# Designing a minibinder against Mediator subunit 15

The target is Mediator of RNA polymerase II transcription subunit 15 from Araneoidea spiders, possibly a single domain of it. Its site is a helical surface with a hydrophobic patch bordered by charged and polar residues.

Target sequence: MENMADSQDNAWRTHSFRQNVRAKIEEAIRQSGNPTTKSVGEMENHVFQKAKTREEYLGYVARLIIHVREMSE

Starting binder, 78 residues: LREFIRELFRLIGRIKGDPEDKQLARDFISAAARSRSRREFRVYLRAAMLLIKSSVPSDPGLAREFRRLFRRLRRRYL

The two are predicted to dock like this:
């Protein structure tokens, strides 16, 4: 197990972290009651490719979650 | 703000659920605390509150505590 602070800075790139993010986006869509034709994987991958840092990734994810929830009544 | 964050973390610790879900909510709260703009702060805080709502179990006491805290947060910061 790594004990480096840099491992925390890179944790957002892991498959486990990204799958959890995708699950949260799916839950937000389910809670909105609005089906979407857009793939959650494609939405998440788009923000992942745009992000250069952990903070940017979390910011894009937060905005995406808010966006899909605002599609609900 | 630090007082609200401590209360949020304490209540999140009481959620019975997947540790990764709880950690994501904590990550958003931490990002809000480090944000440099009011707009960025509000985005992170709202996202954290939404994640917590979907993660809180049927525990009516815990859910009530979160609702009280969220009302205070919305009044003060949102």

Nothing here is measured in an assay: all structures and effects on binding are computed. Each variant is built on, and compared with, the best design so far, called the parent.

## 1. A47G

If A47G goes into the binder, is the predicted complex more or less stable?

Result: Less stable. Ala47, in binder helix 3, rests against the target's Ala62 and Ile66, and with glycine the binder has no reliable placement. Losing a methyl group and making the helix more flexible may both be costly in this parent.

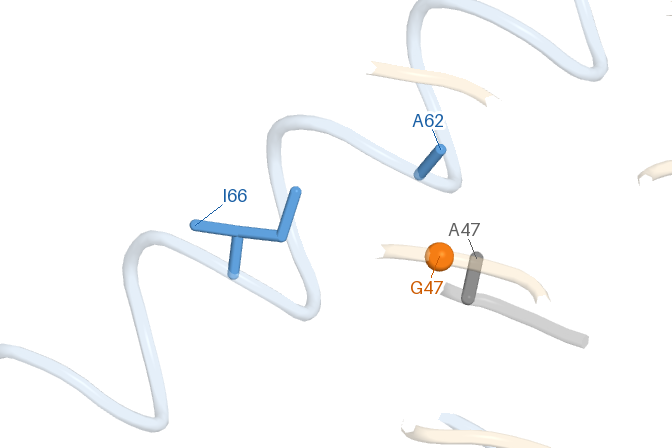
A47G beside target Ala62 and Ile66, with the old side chain gray, the new one orange and target residues blue. Each close-up shows one of several predicted models, with close polar atoms joined by dashes; only those that persist from model to model count as bonds in the text.

## 2. F70A

Does F70A help or hurt predicted binding?

Result: It hurts. Phe70, in binder helix 4, has no consistent contact with the target, yet alanine leaves the docking uncertain. The contacts do not explain this; perhaps the ring supports the binder's fold.

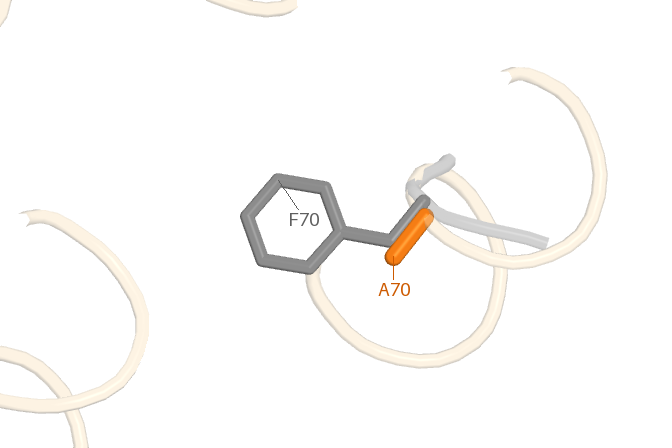
F70A, with no target residue near enough to draw.

## 3. F28N, R46K, A47M

With F28N, R46K and A47M, is modelled binding tightened or loosened?

Result: Loosened, by the look of it. The parent's Phe28, in helix 2, covers target Leu58, Val61, Ala62 and Ile65, while its Arg46 pairs with target Glu70. The variant cannot be placed dependably. A polar residue on that patch or crowding at binder position 47 could be responsible.

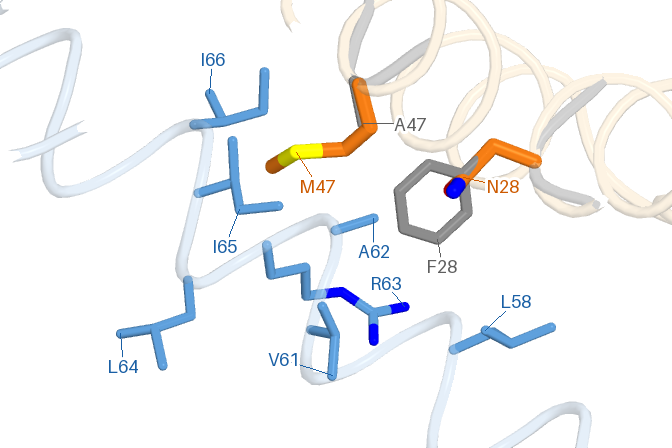
A47M and F28N overlaid on the parent's pose, near target Leu58, Val61, Ala62, Ile65 and Ile66.

## 4. E20D, Y44F, R46E

Is the complex expected to be more or less stable with E20D, Y44F and R46E?

Result: Less stable. The parent's Glu20 hydrogen-bonds to target Ser16 and Asn20, and its Tyr44 to the target backbone. No clear binding mode emerges for the variant. Glu46 in the binder may repel target Glu70, though the three effects cannot be separated.

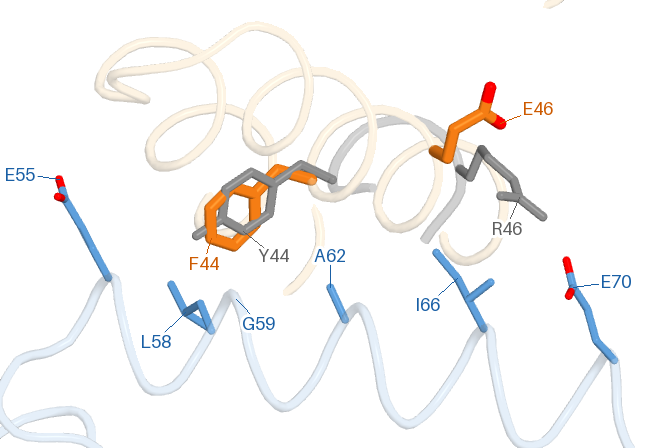
Y44F and R46E near target Glu55, Leu58, Gly59, Ile66 and Glu70.

## 5. D21Q

Is D21Q predicted to help or hurt?

Result: It helps greatly, and this variant becomes the parent. Binder position 21 trades a salt bridge with target Lys24 for a backbone hydrogen bond to it. Binder Leu24, Asp27 and Leu51 gain contacts with target Val21, Leu58 and Ile65, respectively, while binder Val43 loses target Arg63. The neutral amide may let the helices settle more snugly.

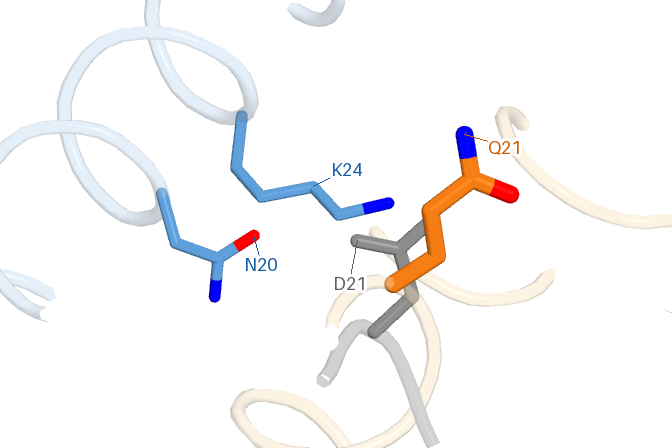
D21Q beside target Asn20 and Lys24.

## 6. L50N

With L50N, is computed binding tightened or loosened?

Result: Loosened sharply. Binder Leu50 lies against target Ile65, Ile66 and Arg69, and asparagine leaves the complex poorly defined. A short polar side chain probably cannot cover the two isoleucines.

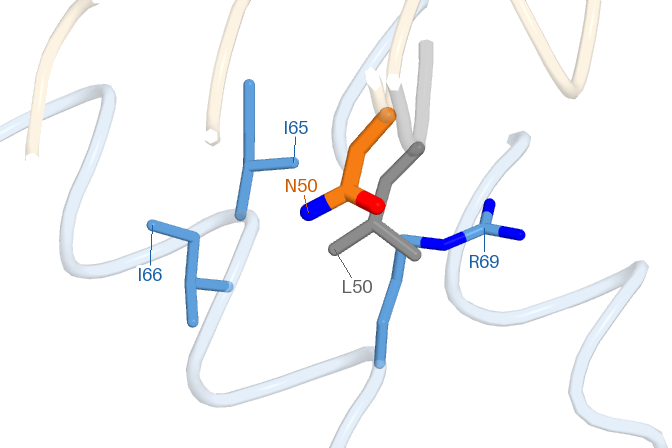
L50N beside target Ile65, Ile66 and Arg69.

## 7. Y44F

If Y44F goes in alone, is the modelled complex more or less stable?

Result: More stable, so it is carried forward. Binder Phe44 gives up tyrosine's hydrogen bonds to the backbone of target Glu55 and Gly59 but still covers target Leu58, Gly59 and Ala62. Binder Val43 also regains target Arg63. Burying the hydroxyl may cost more than its bonds repay, which suggests that variant 4 suffers from its other substitutions or its different parent.

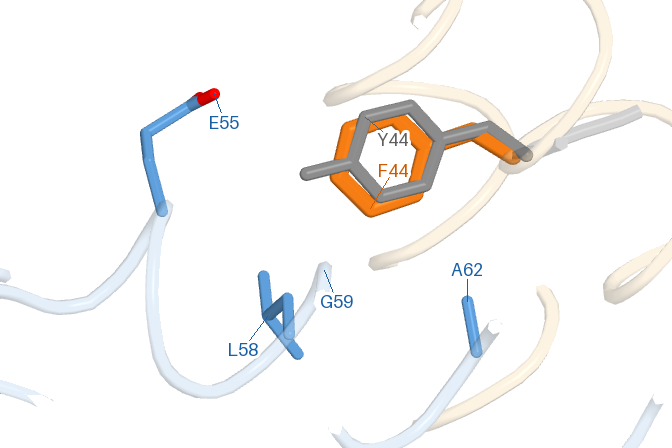
Y44F beside target Glu55, Leu58, Gly59 and Ala62.

## 8. L51Y

Does L51Y help or hurt predicted affinity?

Result: It hurts badly. Binder Leu51 touches both Lys24 and Ile65 of the target, whereas the tyrosine variant finds no convincing fit. The space between them may be too narrow for a rigid ring.

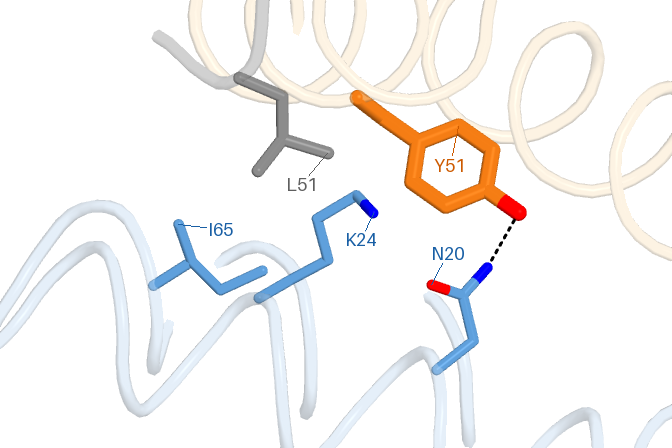
L51Y near target Asn20, Lys24 and Ile65.

## 9. Q21W

With Q21W, is binding expected to tighten or loosen?

Result: It appears to loosen greatly. Binder Trp21 leans on target Lys24 without glutamine's backbone hydrogen bond, and binder Val43 picks up target Ile66. The added packing seems a poor exchange for the polar contact.

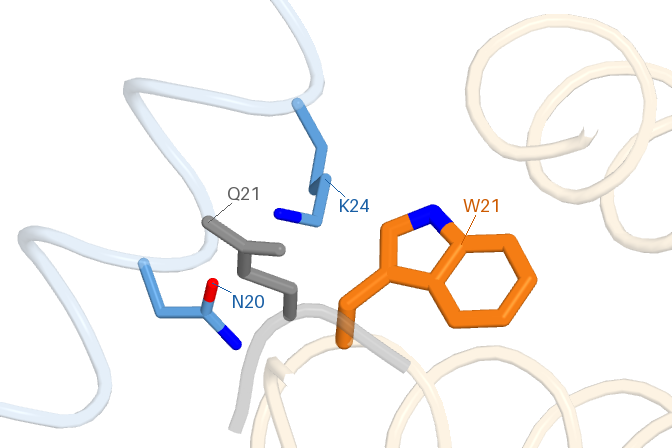
Q21W beside target Asn20 and Lys24.

## 10. E40Q, V43A, F44L

Do E40Q, V43A and F44L make the computed complex more or less stable?

Result: Less stable. Binder Gln40 removes a like charge near target Glu55, and binder Ala43 and Leu44 keep their predecessors' partners. Helix 2 gains some contacts, but loses its hydrogen bond to target Lys24, its contact with target Val21 and that of binder Asp27 with target Leu58. The smaller side chains may shift how the binder sits.

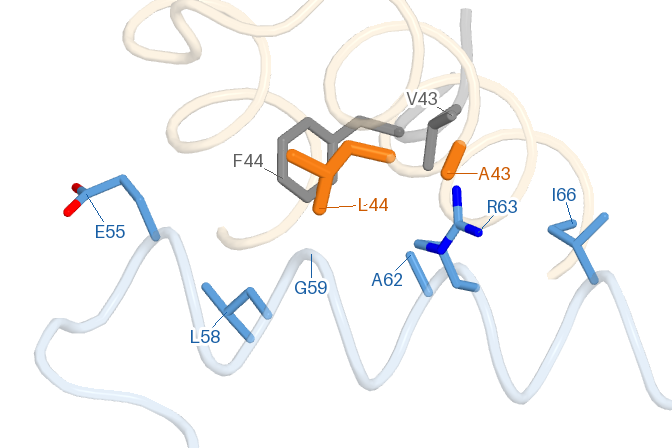
F44L and V43A near target Leu58, Gly59, Ala62 and Arg63.

## 11. A47G, L50I, S54D

Are A47G, L50I and S54D predicted to help or hurt?

Result: They help, and all three enter the parent. Binder Asp54 keeps serine's contact with target Gln31, reaches target Glu27 and forms a salt bridge with target Arg69. Binder Ile50 meets target Ile65 as well as Ile66 and Arg69, while binder Phe28 loses Ile65. Binder Gly47 only grazes target Ile66. Since A47G alone is unfavorable in variant 1, the new charge pair or packing may supply the gain, but neither is isolated.

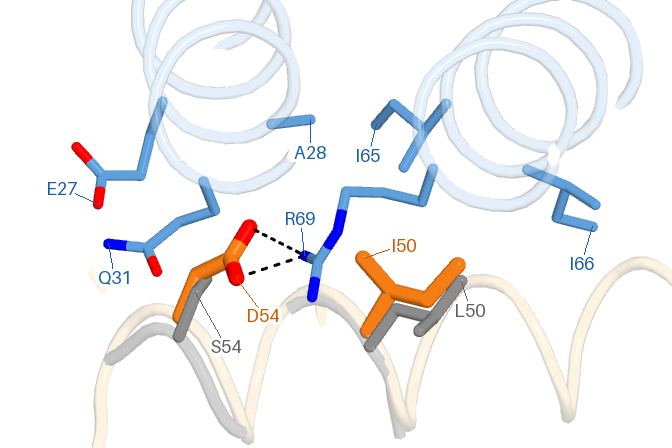
L50I and S54D near target Glu27, Gln31, Ile65, Ile66 and Arg69.

## 12. F28R, R46M, S55I

With F28R, R46M and S55I, is modelled binding tightened or loosened?

Result: Loosened severely. No trustworthy arrangement remains. Binder Arg28 would bring charge onto the hydrophobic patch, and binder Met46 cannot form the salt bridge to target Glu70. Either could matter, as could replacing binder Ser55, which only brushes target Lys24.

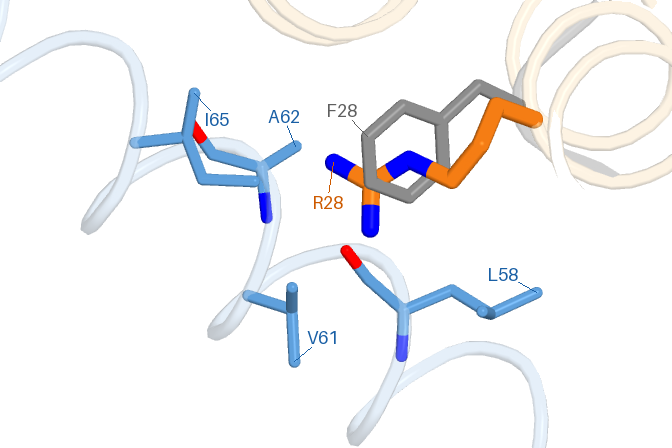
F28R overlaid on the parent's pose, near target Leu58, Val61, Ala62 and Ile65.

## 13. L24E, F44Y, G47A

If L24E, F44Y and G47A go in, is the predicted complex more or less stable?

Result: Far less stable. The parent's Leu24 sits against target Val21 and Lys24, and the variant's docking is unresolved. A charge beside that valine is a plausible cause, but restoring tyrosine and alanine in binder helix 3 may contribute.

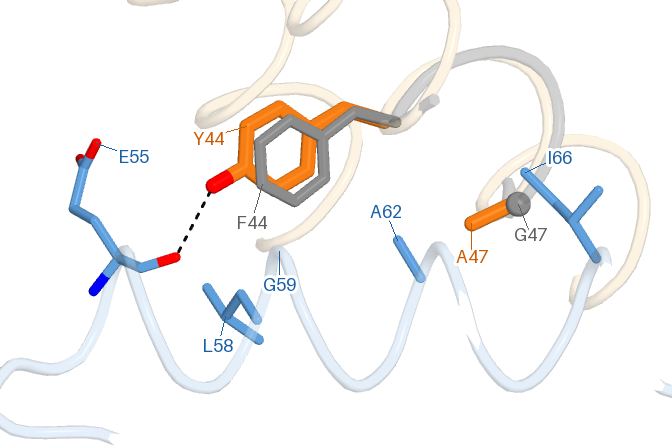
F44Y and G47A near target Leu58, Gly59, Ala62 and Ile66.

## 14. E20S, V43A, F44M

Do E20S, V43A and F44M help or hurt computed binding?

Result: They hurt a great deal. Binder Ser20 loses the backbone hydrogen bond to target Asn20, binder Ala43 hardly reaches target Arg63, and binder Met44 misses target Ala62. Helix 2 exchanges several other contacts, apparently without making up for these losses.

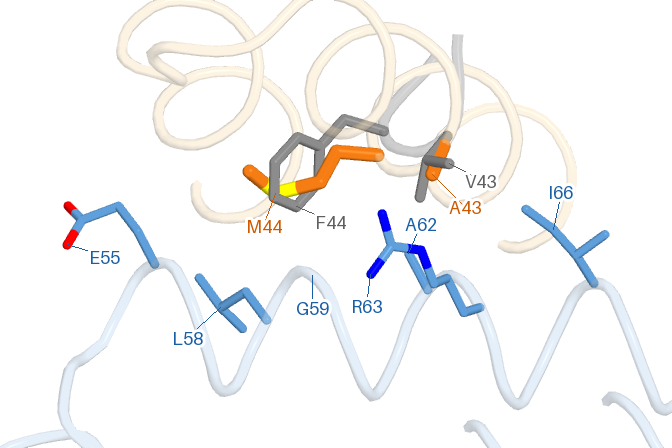
F44M and V43A near target Leu58, Gly59, Ala62 and Arg63.

## 15. V43T

With V43T, is predicted binding tightened or loosened?

Result: Seemingly neither, so the parent stays. Binder Val43 rests on target Arg63, while the similarly sized threonine only skims it and its neighbors. This contact probably contributes little.

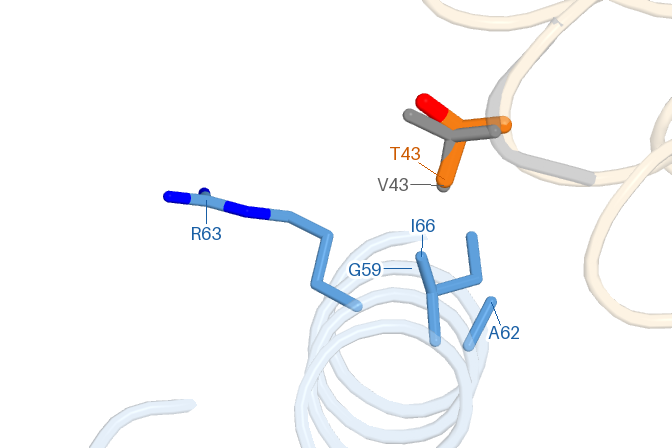
V43T near target Gly59, Ala62, Arg63 and Ile66.

## 16. Q21F, D27V, F44K

Is the modelled complex more or less stable with Q21F, D27V and F44K?

Result: Much less stable. The parent's Gln21 hydrogen-bonds to target Lys24, its Asp27 pairs with target Arg54, and its Phe44 covers the hydrophobic patch. The variant has no settled position, plausibly because two polar partners become nonpolar and a charge replaces the ring.

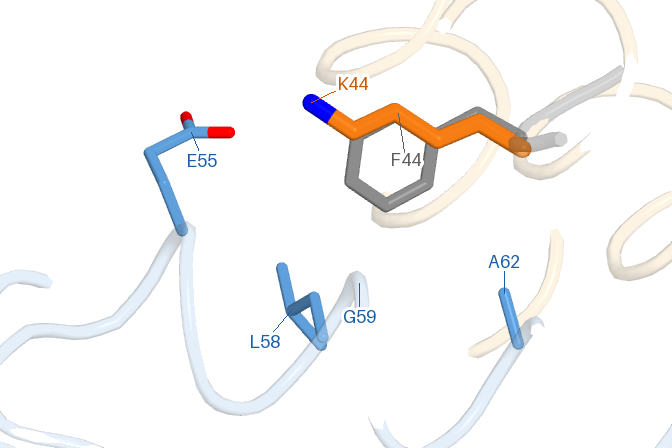
F44K overlaid on the parent's pose, near target Glu55, Leu58, Gly59 and Ala62.

## 17. F28W, F44P, L51F

Are F28W, F44P and L51F expected to help or hurt?

Result: They hurt heavily. The parent's Phe28 and Phe44 share target Leu58 and Ala62, and its Leu51 touches target Lys24. The variant's placement is doubtful: proline may distort helix 3, and the larger side chains may crowd the interface.

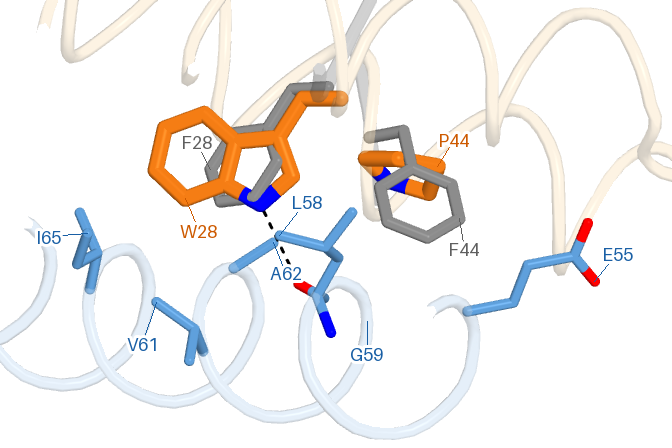
F28W and F44P near target Leu58, Gly59, Val61, Ala62 and Ile65.

## What the target wants

The best design is variant 11, carrying D21Q, Y44F, A47G, L50I and S54D. It is predicted to bind far better than the start, with a confidently modelled interface.

Final sequence: LREFIRELFRLIGRIKGDPEQKQLARDFISAAARSRSRREFRVFLRGAMILIKDSVPSDPGLAREFRRLFRRLRRRYL

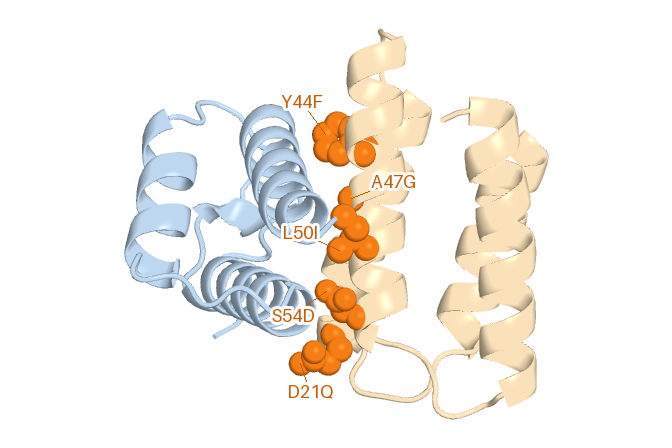
The final complex, with the target pale blue, the binder pale orange and side chains that differ from the start as orange spheres.

The predictions favor a nonpolar center on binder helices 2 and 3: Phe28 and Phe44 over target Leu58 and Ala62, isoleucine or leucine at 50 against target Ile66, and Leu24 and Leu51 beside target Lys24. Around it, they favor neutral Gln21, and the best design pairs binder Asp27, Arg46 and Asp54 with target Arg54, Glu70 and Arg69, although none of those pairs is tested alone. Binder position 43 tolerates threonine, while Gly47 is favored only in company with Ile50 and Asp54.

In the binder, the predictions argue against tryptophan at 21, asparagine at 50, tyrosine at 51 and trimming Phe70 to alanine. Less directly, the combined variants warn against putting charge or proline into the nonpolar center.